# Reading an antibody interface with acylphosphatase

The target is acylphosphatase from Bifidobacterium longum, a small enzyme that hydrolyses acyl phosphates.

Target sequence: MRQSANLVRKHIVVTGLVQGVGFRYFTVTQARRLGVQGWVRNCRDGSVELEAQGSSDAVQALVEQLAIGPRWSEVSHVAVHDMPIIDETARAFGVRQ

The binder is an antibody Fv with a heavy chain (HC) and a light chain (LC).

Starting design: VH: QVQLVQSGAEVKKPGASVKVSCKASGYNFTTYSIHWVRQAPGQGLEWIGYIVITEDTKYYNQKFKNRVTMTRDTSTSTAYMELSRLRSEDTAVYYCARIYMGRFRTPEAMDIWGQGTTLTVSS VL: DIQMTQSPSSLSASVGDRVTITCKASQSLDSFGKKYLNWYQQKPGKAPKLLIYAASTLQSGVPSRFSGSGSGTDFTLTISPVQAEDFATYYCQQGHKLPLTFGAGTKLELK

Backbone model:
């Protein structure tokens, strides 16, 4: 049983030296550890884009990890915006095209 | 047992291409990156680049840009490095090596190396 | 790029000696409380073998006569006592930033 924080969903865009450094693998690993659902992808402009859904605390912890990034990344900015919650119960956090 | 087994020696003429394979066994191939390192005769080690296996993404040493392509096939647990427009100074032994990617900001190292593939480029 | 300067380029020793090899990086290799410096041993005709990672952590199966120390830009590999099988070339390598770079090597020879 959990004392729930409010469920939130965020749209997140990470910029910097963030592609080609295992950022999507890092993001999936951190999201699954934190119990966050959603997806991550590489964008053509060199950014990494994701949607993250979970407790407010879990999503905030994920955002803090994204600001650090994996070994060899250099994160310049993490943009975060609220979005509507969707039903993610059947899916683990994964890489999307 | 954990191992990386590379394809055999190659002899090429200048201007040709070579593709070296690196077959992994005994571990979870997808949780690692594969790095390529070369060593010219009598010289030190030179890092060429790497491929993140699960992402199929690459980072190449700028020195080799536009001449190197790294790929992988997860169904056969094999990584590949192709070097094009060969020159005599590309004569070297080419190694593959793995680095674990599952713990981030941990100072993992090249703990397992392939046996090396000798490339000779001569006219 | 991070340049790695290794010294000496070669040295002679007898079995039983204590030898020290140094490695200097052009930038600090300390980040997030970790030290991104590795040591490898290479014998002629063979692939390099990992000895030490994270500056001072012995790789599994590596004898305790090998030790590493240092932080920031200055690192050392110590072999004590030198054994017959230790005559080889030793490379330091930084894993902090891409491109990954190696020192030029130190050849340890029998005196």
């Amino acid at each position: 049983m959990r004392q729930s924080a409010n469920l939130v969903r965020k749209h997140i865009v990470v910029t910097g030296l963030v592609q080609g450094v295992g950022f999507r693998y890092f993001t999936v690993t951190q999201a699954r550890r934190l119990g966050v659902q959603g997806w991550v992808r590489n964008c053509r402009d060199g950014s990494v884009e994701l949607e993250a859904q979970g407790s407010s605390d879990a999503v905030q912890a994920l955002v803090e990890q994204l600001a650090i990034g994996p070994r060899w990344s250099e994160v310049s900015h993490v943009a975060v915006h609220d979005m509507p919650i969707i039903d993610e119960t059947a899916r683990a956090f994964g890489v999307r095209q | 047992q954990v191992q990386l087994v590379q394809s055999g020696a190659e002899v090429k003429k200048p201007g040709a291409s070579v593709k070296v394979s690196c077959k992994a066994s005994g571990y979870n191939f997808t949780t690692y990156s594969i790095h390529w390192v070369r060593q010219a005769p009598g010289q030190g080690l030179e890092w060429i680049g790497y491929i993140v296996i699960t992402e199929d993404t690459k980072y190449y040493n700028q020195k080799f840009k536009n001449r190197v392509t790294m790929t992988r096939d997860t169904s056969t647990s094999t990584a590949y490095m192709e070097l094009s427009r060969l020159r005599s100074e590309d004569t070297a032994v080419y190694y593959c090596a793995r680095i674990y990617m599952g713990r981030f900001r941990t100072p993992e190292a090249m703990d397992i190396w392939g046996q090396g593939t000798t490339l000779t480029v001569s006219s | 790029d991070i340049q790695m300067t290794q010294s000496p380029s070669s040295l002679s020793a007898s079995v039983g000696d204590r030898v020290t090899i140094t490695c200097k990086a052009s930038q600090s290799l300390d980040s997030f409380g970790k030290k991104y410096l590795n040591w490898y041993q290479q014998k002629p005709g063979k692939a390099p073998k990992l000895l030490i990672y994270a500056a001072s952590t012995l790789q599994s199966g590596v004898p305790s006569r090998f030790s590493g120390s240092g932080s920031g830009t200055d690192f050392t590999l110590t072999i004590s006592p030198v054994q017959a099988e230790d005559f080889a070339t030793y490379y330091c390598q930084q894993g902090h930033k891409l491109p990954l770079t190696f020192g030029a090597g130190t050849k340890l020879e029998l005196k």

The site combines two stretches of the target. One runs from a loop at G20 to G22 into a helix bearing R24, Y25, F26 and T29. The other runs from helical Q65 and I68 into a loop containing P70, R71 and W72.

Binder residues always carry HC or LC, while target residues have no prefix. Numbering is sequential along each chain and follows no antibody scheme. All structures and binding effects here come from computation, not measurement. Each mutant is built on and compared with the incumbent, the best design so far.

## 1. HC Y50F

HC Y50F, in CDR-H2, is predicted to be severely damaging. The tyrosine rests against W72 and hydrogen-bonds to the backbone of G20. Phenylalanine keeps the ring but lacks the hydroxyl, and the mutant has no reliable binding pose. This suggests that the hydrogen bond helps locate the antibody.

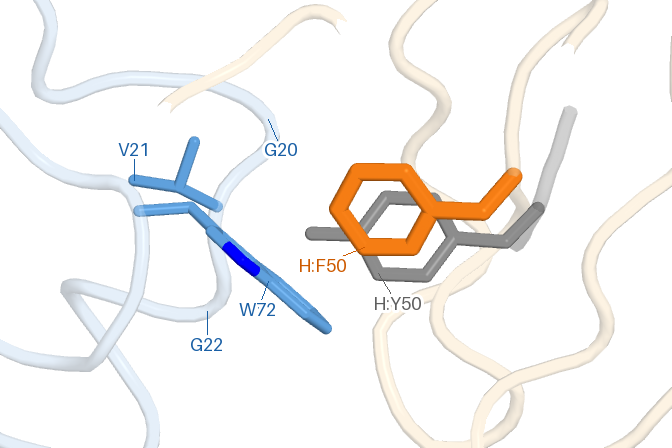
HC Y50F near G20, V21, G22 and W72, with the old side chain gray, the new one orange and target residues blue. Only one of the repeated predictions is pictured each time, with dashes for its possible hydrogen bonds; the text counts only contacts that most of the models share.

## 2. HC T106Q and LC L100F

Together, HC T106Q and LC L100F score far below the incumbent. HC T106, in CDR-H3, bonds to R71 through its backbone, while LC L100, in CDR-L3, lies against W72. Both replacements are larger and may crowd this target loop, but the modelled complex is uncertain and neither edit can be blamed alone.

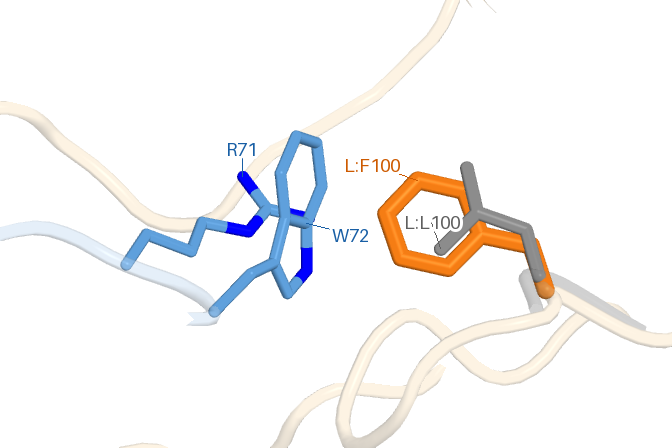
LC L100F beside R71 and W72, with the mutant laid onto the incumbent's pose.

## 3. HC T54I

HC T54I, in CDR-H2, is predicted to be strongly advantageous and is carried forward. Both side chains contact Y25, but isoleucine offers more hydrocarbon and no hydroxyl, which probably suits the aromatic ring better.

Other contacts shift too. HC R105 gains packing with F26 and a hydrogen bond to Q65, while giving up its packing with R71 and its bond to the I68 backbone. HC E55 loses its salt bridge with R24. The benefit may therefore not be entirely local.

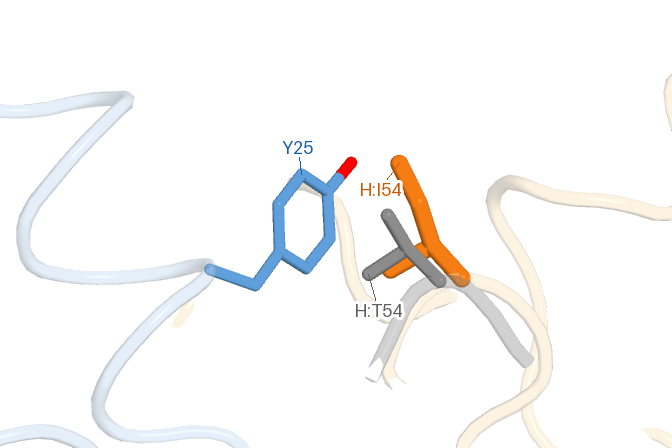
HC T54I next to Y25.

## 4. HC Y50R

HC Y50R scores far below the new incumbent. Arginine can donate hydrogen bonds, but it is flexible and charged. It probably cannot reproduce the way a rigid tyrosine meets both W72 and the G20 backbone, and no dependable pose emerges.

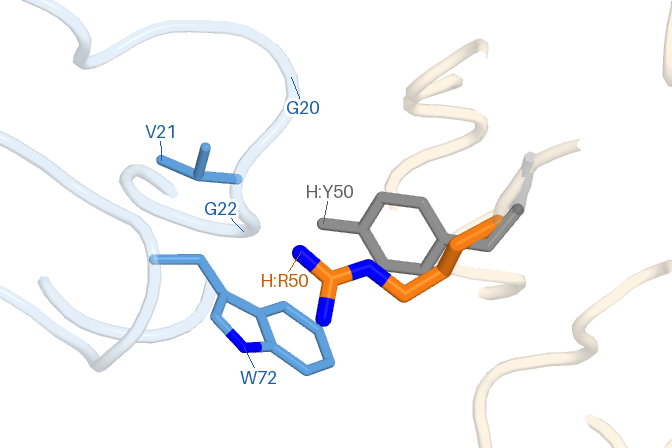
HC Y50R overlaid on the incumbent's pose, near G20, V21, G22 and W72.

## 5. HC G102R and HC F104W

The CDR-H3 pair HC G102R and HC F104W is predicted to be very damaging. HC G102 only grazes Y25, whereas HC F104 nestles among Y25, F26, T29 and P70 and shares a backbone hydrogen bond with R71. The mutant cannot be placed with confidence. Lost glycine flexibility, an oversized ring or both could be responsible.

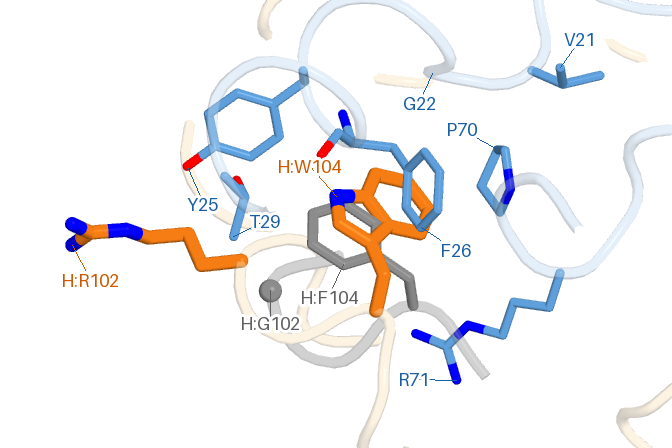
HC G102R and HC F104W with target residues including Y25, F26, T29 and P70.

## 6. HC F104S

With HC F104S, the design falls far below the incumbent. The phenyl ring bridges the target's helix and P70, and a small, polar serine would presumably leave that space unfilled. No convincing bound arrangement is found.

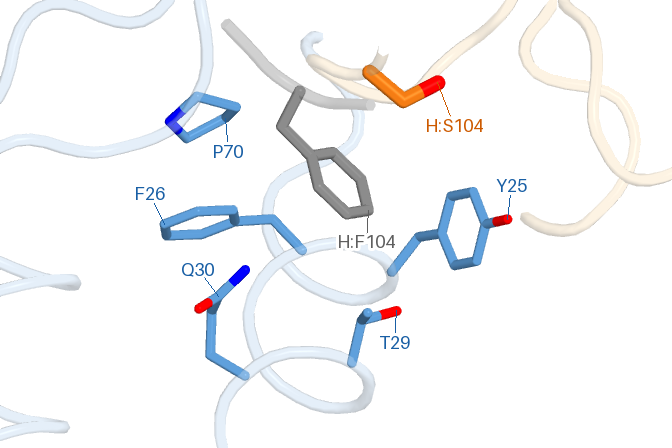
HC F104S superimposed on the incumbent's pose, among Y25, F26, T29, Q30 and P70.

## 7. HC Y50M

HC Y50M is predicted to be highly damaging. Methionine could offer W72 a nonpolar surface, but it cannot donate a hydrogen bond to G20, and the pose becomes uncertain. Taken with phenylalanine and arginine, it suggests that this position needs ring and hydroxyl together.

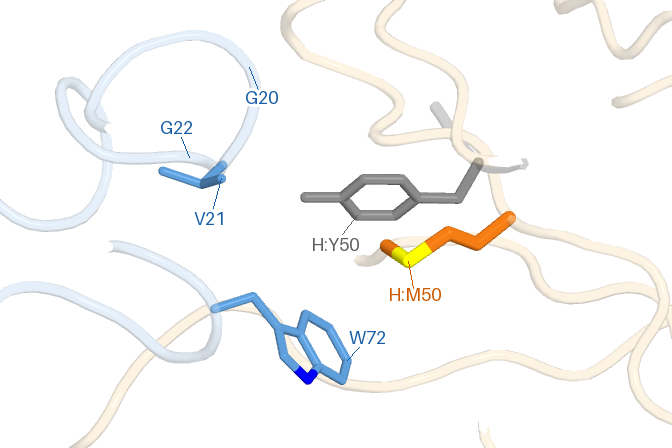
HC Y50M beside G20, V21, G22 and W72.

## 8. HC P107Q

HC P107Q, in CDR-H3, scores far below the incumbent. The proline makes only glancing contact with R71, so direct contacts do not explain why the mutant lacks a reliable pose. Proline restricts the backbone, and it may hold this loop in the shape its neighbours need.

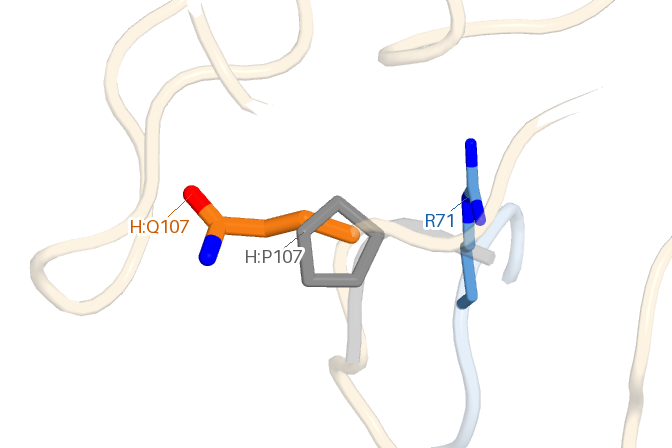
HC P107Q near R71.

## 9. LC L98F

LC L98F, in CDR-L3, is predicted to be damaging. Phenylalanine lies against W72 just as leucine does, and R71 even gains packing from LC Y36 and a hydrogen bond from the LC G95 backbone. The contacts leave the decline unexplained, though the larger ring may fit less comfortably.

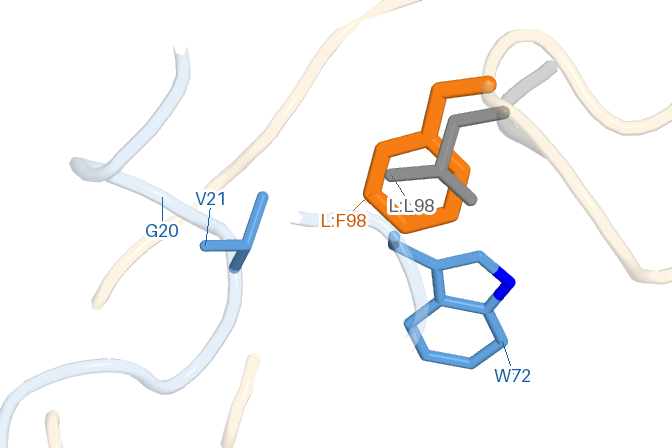
LC L98F with G20, V21 and W72.

## 10. LC H96Y

The mutant carrying LC H96Y scores below the incumbent. At this CDR-L3 position, histidine and tyrosine both merely brush W72, while HC I99 gains packing against that tryptophan. Nothing in these contacts accounts for the loss: an added contact need not mean a better design.

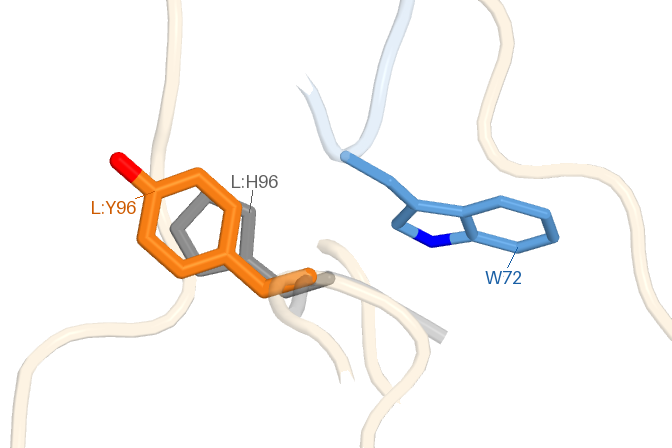
LC H96Y near W72.

## 11. HC E108Y and LC L100I

Combining HC E108Y with LC L100I is predicted to be severely damaging. In the incumbent, the backbone of HC E108 in CDR-H3 bonds to R71, and LC L100 contacts W72. The mutant has no trustworthy pose. Removing a negative charge near R71 could hurt, as could moving a side-chain branch beside W72, but the effects cannot be separated.

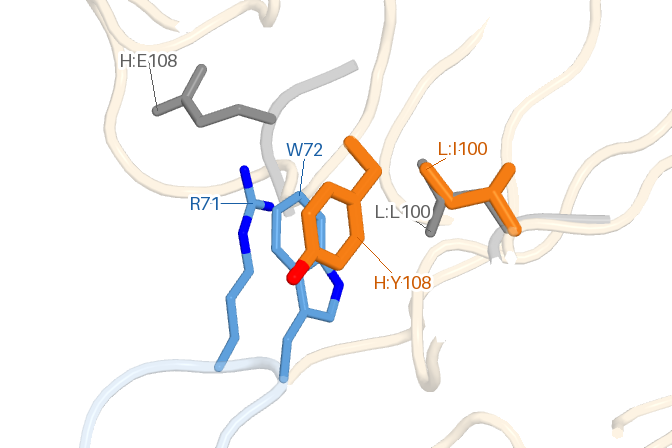
HC E108Y and LC L100I laid onto the incumbent's pose, beside R71 and W72.

## 12. HC Y50R and LC Y36L

HC Y50R paired with LC Y36L scores far below the incumbent. The HC tyrosine engages G20 and W72, whereas the LC tyrosine, in CDR-L1, hardly reaches R71. The pose is again unresolved. Since HC Y50R does comparable harm alone, this says little about LC Y36L except that it provides no rescue.

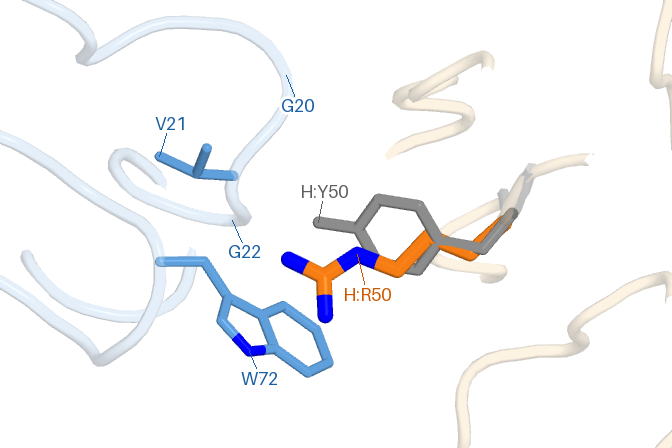
HC Y50R near G20, V21, G22 and W72, with the mutant placed on the incumbent's pose.

## 13. HC T57Q and HC F104W

HC T57Q with HC F104W is predicted to be strongly damaging. In CDR-H2, the glutamine skims G20 and R24 as threonine does, and also N42. The tryptophan retains Y25, F26 and P70 but loses the T29 contact and the backbone bond with R71.

Nearby, HC M101 leaves Y25, and HC R105 trades F26 and Q65 for the I68 backbone. New packing of HC Y59 with L17 and HC I99 with W72 does not compensate. A bulky ring displacing CDR-H3 would fit both mutants containing HC F104W, although neither isolates it.

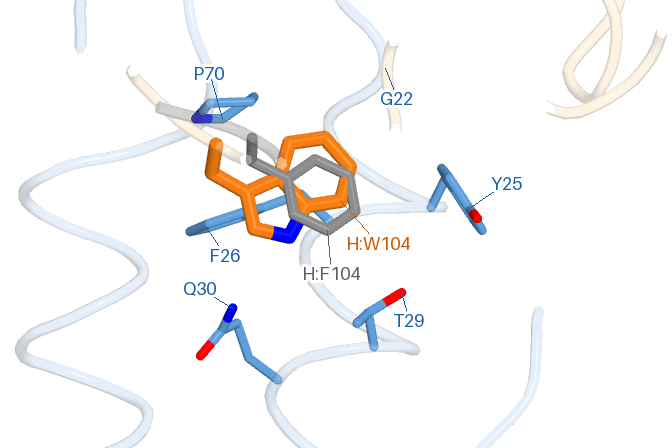
HC F104W among G22, Y25, F26, T29, Q30 and P70.

## 14. LC G95D

LC G95D, in CDR-L3, is predicted to be tolerated, scoring about level with the incumbent, and is not kept. Its backbone hydrogen bond to W72 survives, the aspartate forms a salt bridge with R71, and HC I99 gains contact with W72. The cost of stripping water from the charges may cancel their attraction.

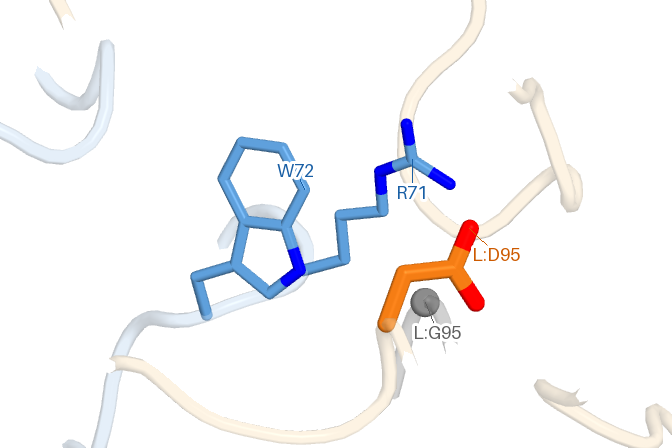
LC G95D beside R71 and W72.

## 15. LC S31K

LC S31K, in CDR-L1, scores above the incumbent and is carried forward. Serine has no consistent target contact, while the longer lysine just reaches W72 and S73. LC F32 and LC Y36 also settle against R71, so the gain may come partly from better seating of the whole loop.

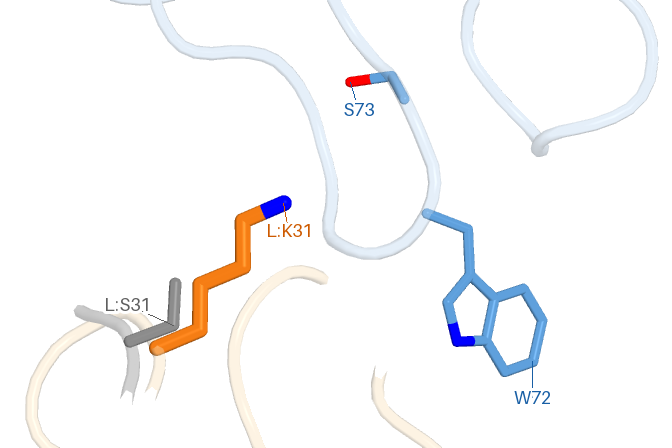
LC S31K near W72 and S73.

## 16. HC E55N

HC E55N, in CDR-H2, is predicted to be very damaging. The glutamate lies against G22 and Y25 and hydrogen-bonds to the backbone of F23, R24 and Y25. These residues begin a helix, where exposed amide groups typically welcome a negative charge. Asparagine is shorter and neutral, which probably explains why no credible pose remains.

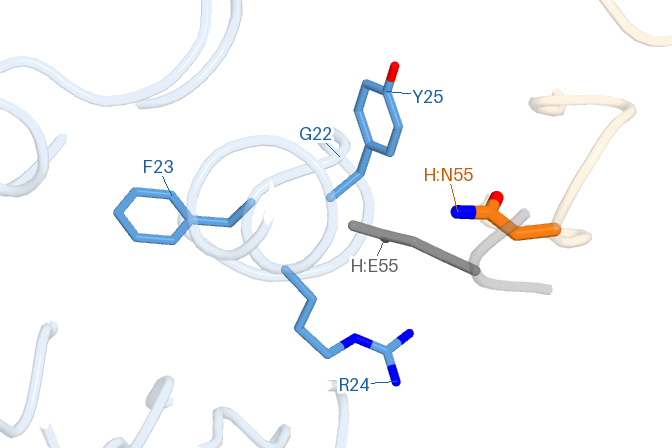
HC E55N with G22, F23, R24 and Y25.

## 17. HC K58P and LC H96A

HC K58P together with LC H96A is predicted to be advantageous, and both edits are kept. Their own contacts are faint: proline, like lysine, grazes G20, and alanine brushes R71 as well as W72.

The clearer changes are elsewhere in CDR-H2. HC T57 now meets G20 and hydrogen-bonds to R24, while HC E55 gains a bond to the G22 backbone and loses its packing with Y25. Proline may stiffen the loop usefully, or alanine may free space near W72, but the credit belongs to the pair.

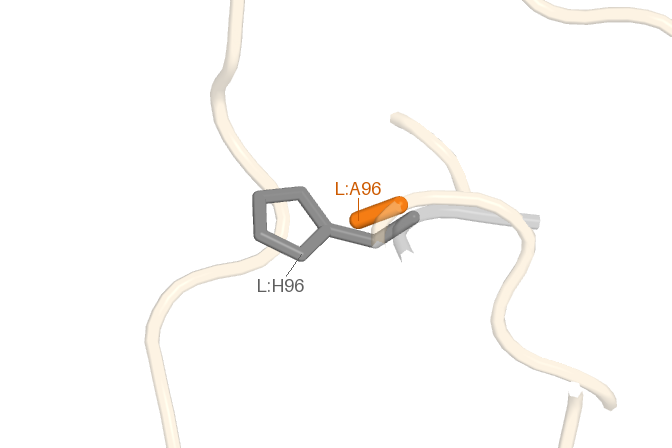
LC H96A, with no target residue close enough to be drawn.

## 18. HC R105S

HC R105S, in CDR-H3, scores far below the incumbent. Arginine stretches along F26 and I68 and hydrogen-bonds to Q65 and to the backbone of Q65 and G69. Serine maintains no target contact, presumably because it is too short.

HC E108 gains a salt bridge and a backbone bond with R71, and HC V52 meets G22. Against that, the links from HC E55 to the G22 backbone, HC M101 to W72 and HC R103 to R71 disappear.

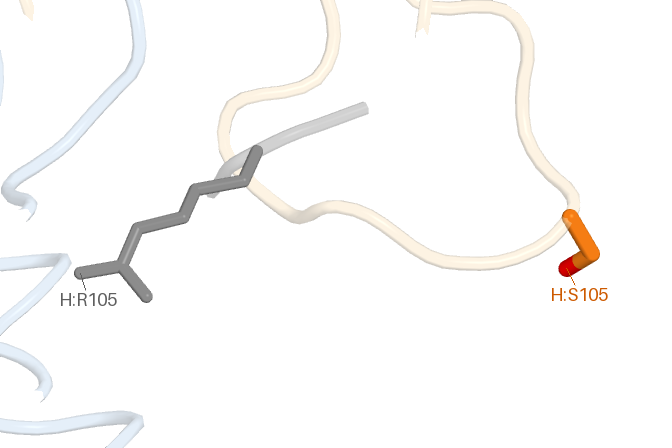
HC R105S, with the old binder laid onto the new pose and no target residue near enough to draw.

## The resulting design

The best design overall is mutant 17, which carries HC T54I, HC K58P, LC S31K and LC H96A. It scores far above the start, and its interface is predicted with confidence.

Final design: VH: QVQLVQSGAEVKKPGASVKVSCKASGYNFTTYSIHWVRQAPGQGLEWIGYIVIIEDTPYYNQKFKNRVTMTRDTSTSTAYMELSRLRSEDTAVYYCARIYMGRFRTPEAMDIWGQGTTLTVSS VL: DIQMTQSPSSLSASVGDRVTITCKASQSLDKFGKKYLNWYQQKPGKAPKLLIYAASTLQSGVPSRFSGSGSGTDFTLTISPVQAEDFATYYCQQGAKLPLTFGAGTKLELK

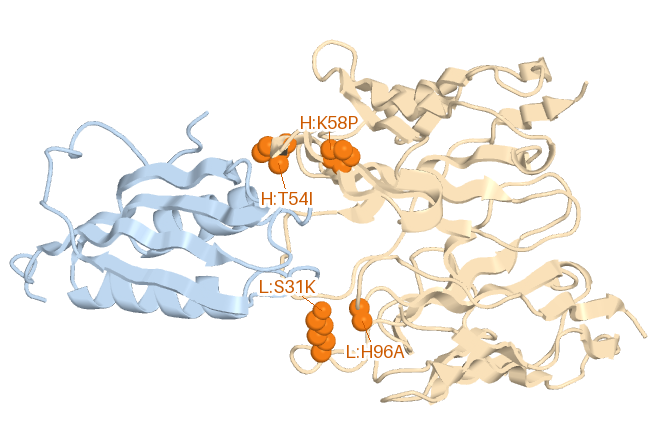
The final complex, with the target pale blue, the binder pale orange and side chains that differ from the start as orange spheres.

## What this target wants

Around G20 and the start of the helix, the predictions favor precise hydrogen bonds to the target's backbone, supplied by tyrosine at HC 50 and glutamate at HC 55. Beside Y25, they prefer nonpolar isoleucine to threonine at HC 54.

Between the helix and the P70 loop, they favor a phenyl ring at HC 104 and a long, hydrogen-bonding arginine at HC 105, with HC P107 probably supporting the loop's shape. W72 is surrounded by both chains, including HC H35, HC Y50, LC L98 and LC L100. At the rim, lysine is preferred at LC 31, where it bonds to the R71 backbone in the final model, and HC P58 and LC A96 are favored as a pair.

The predictions argue against shortening HC E55, HC F104 or HC R105, and against replacing HC Y50 or HC P107. Larger aromatic residues fare poorly at LC 96 and LC 98, and also at LC 100 and HC 104, although the evidence there comes only from paired edits. An extra salt bridge from LC 95 to R71 brings no clear predicted benefit.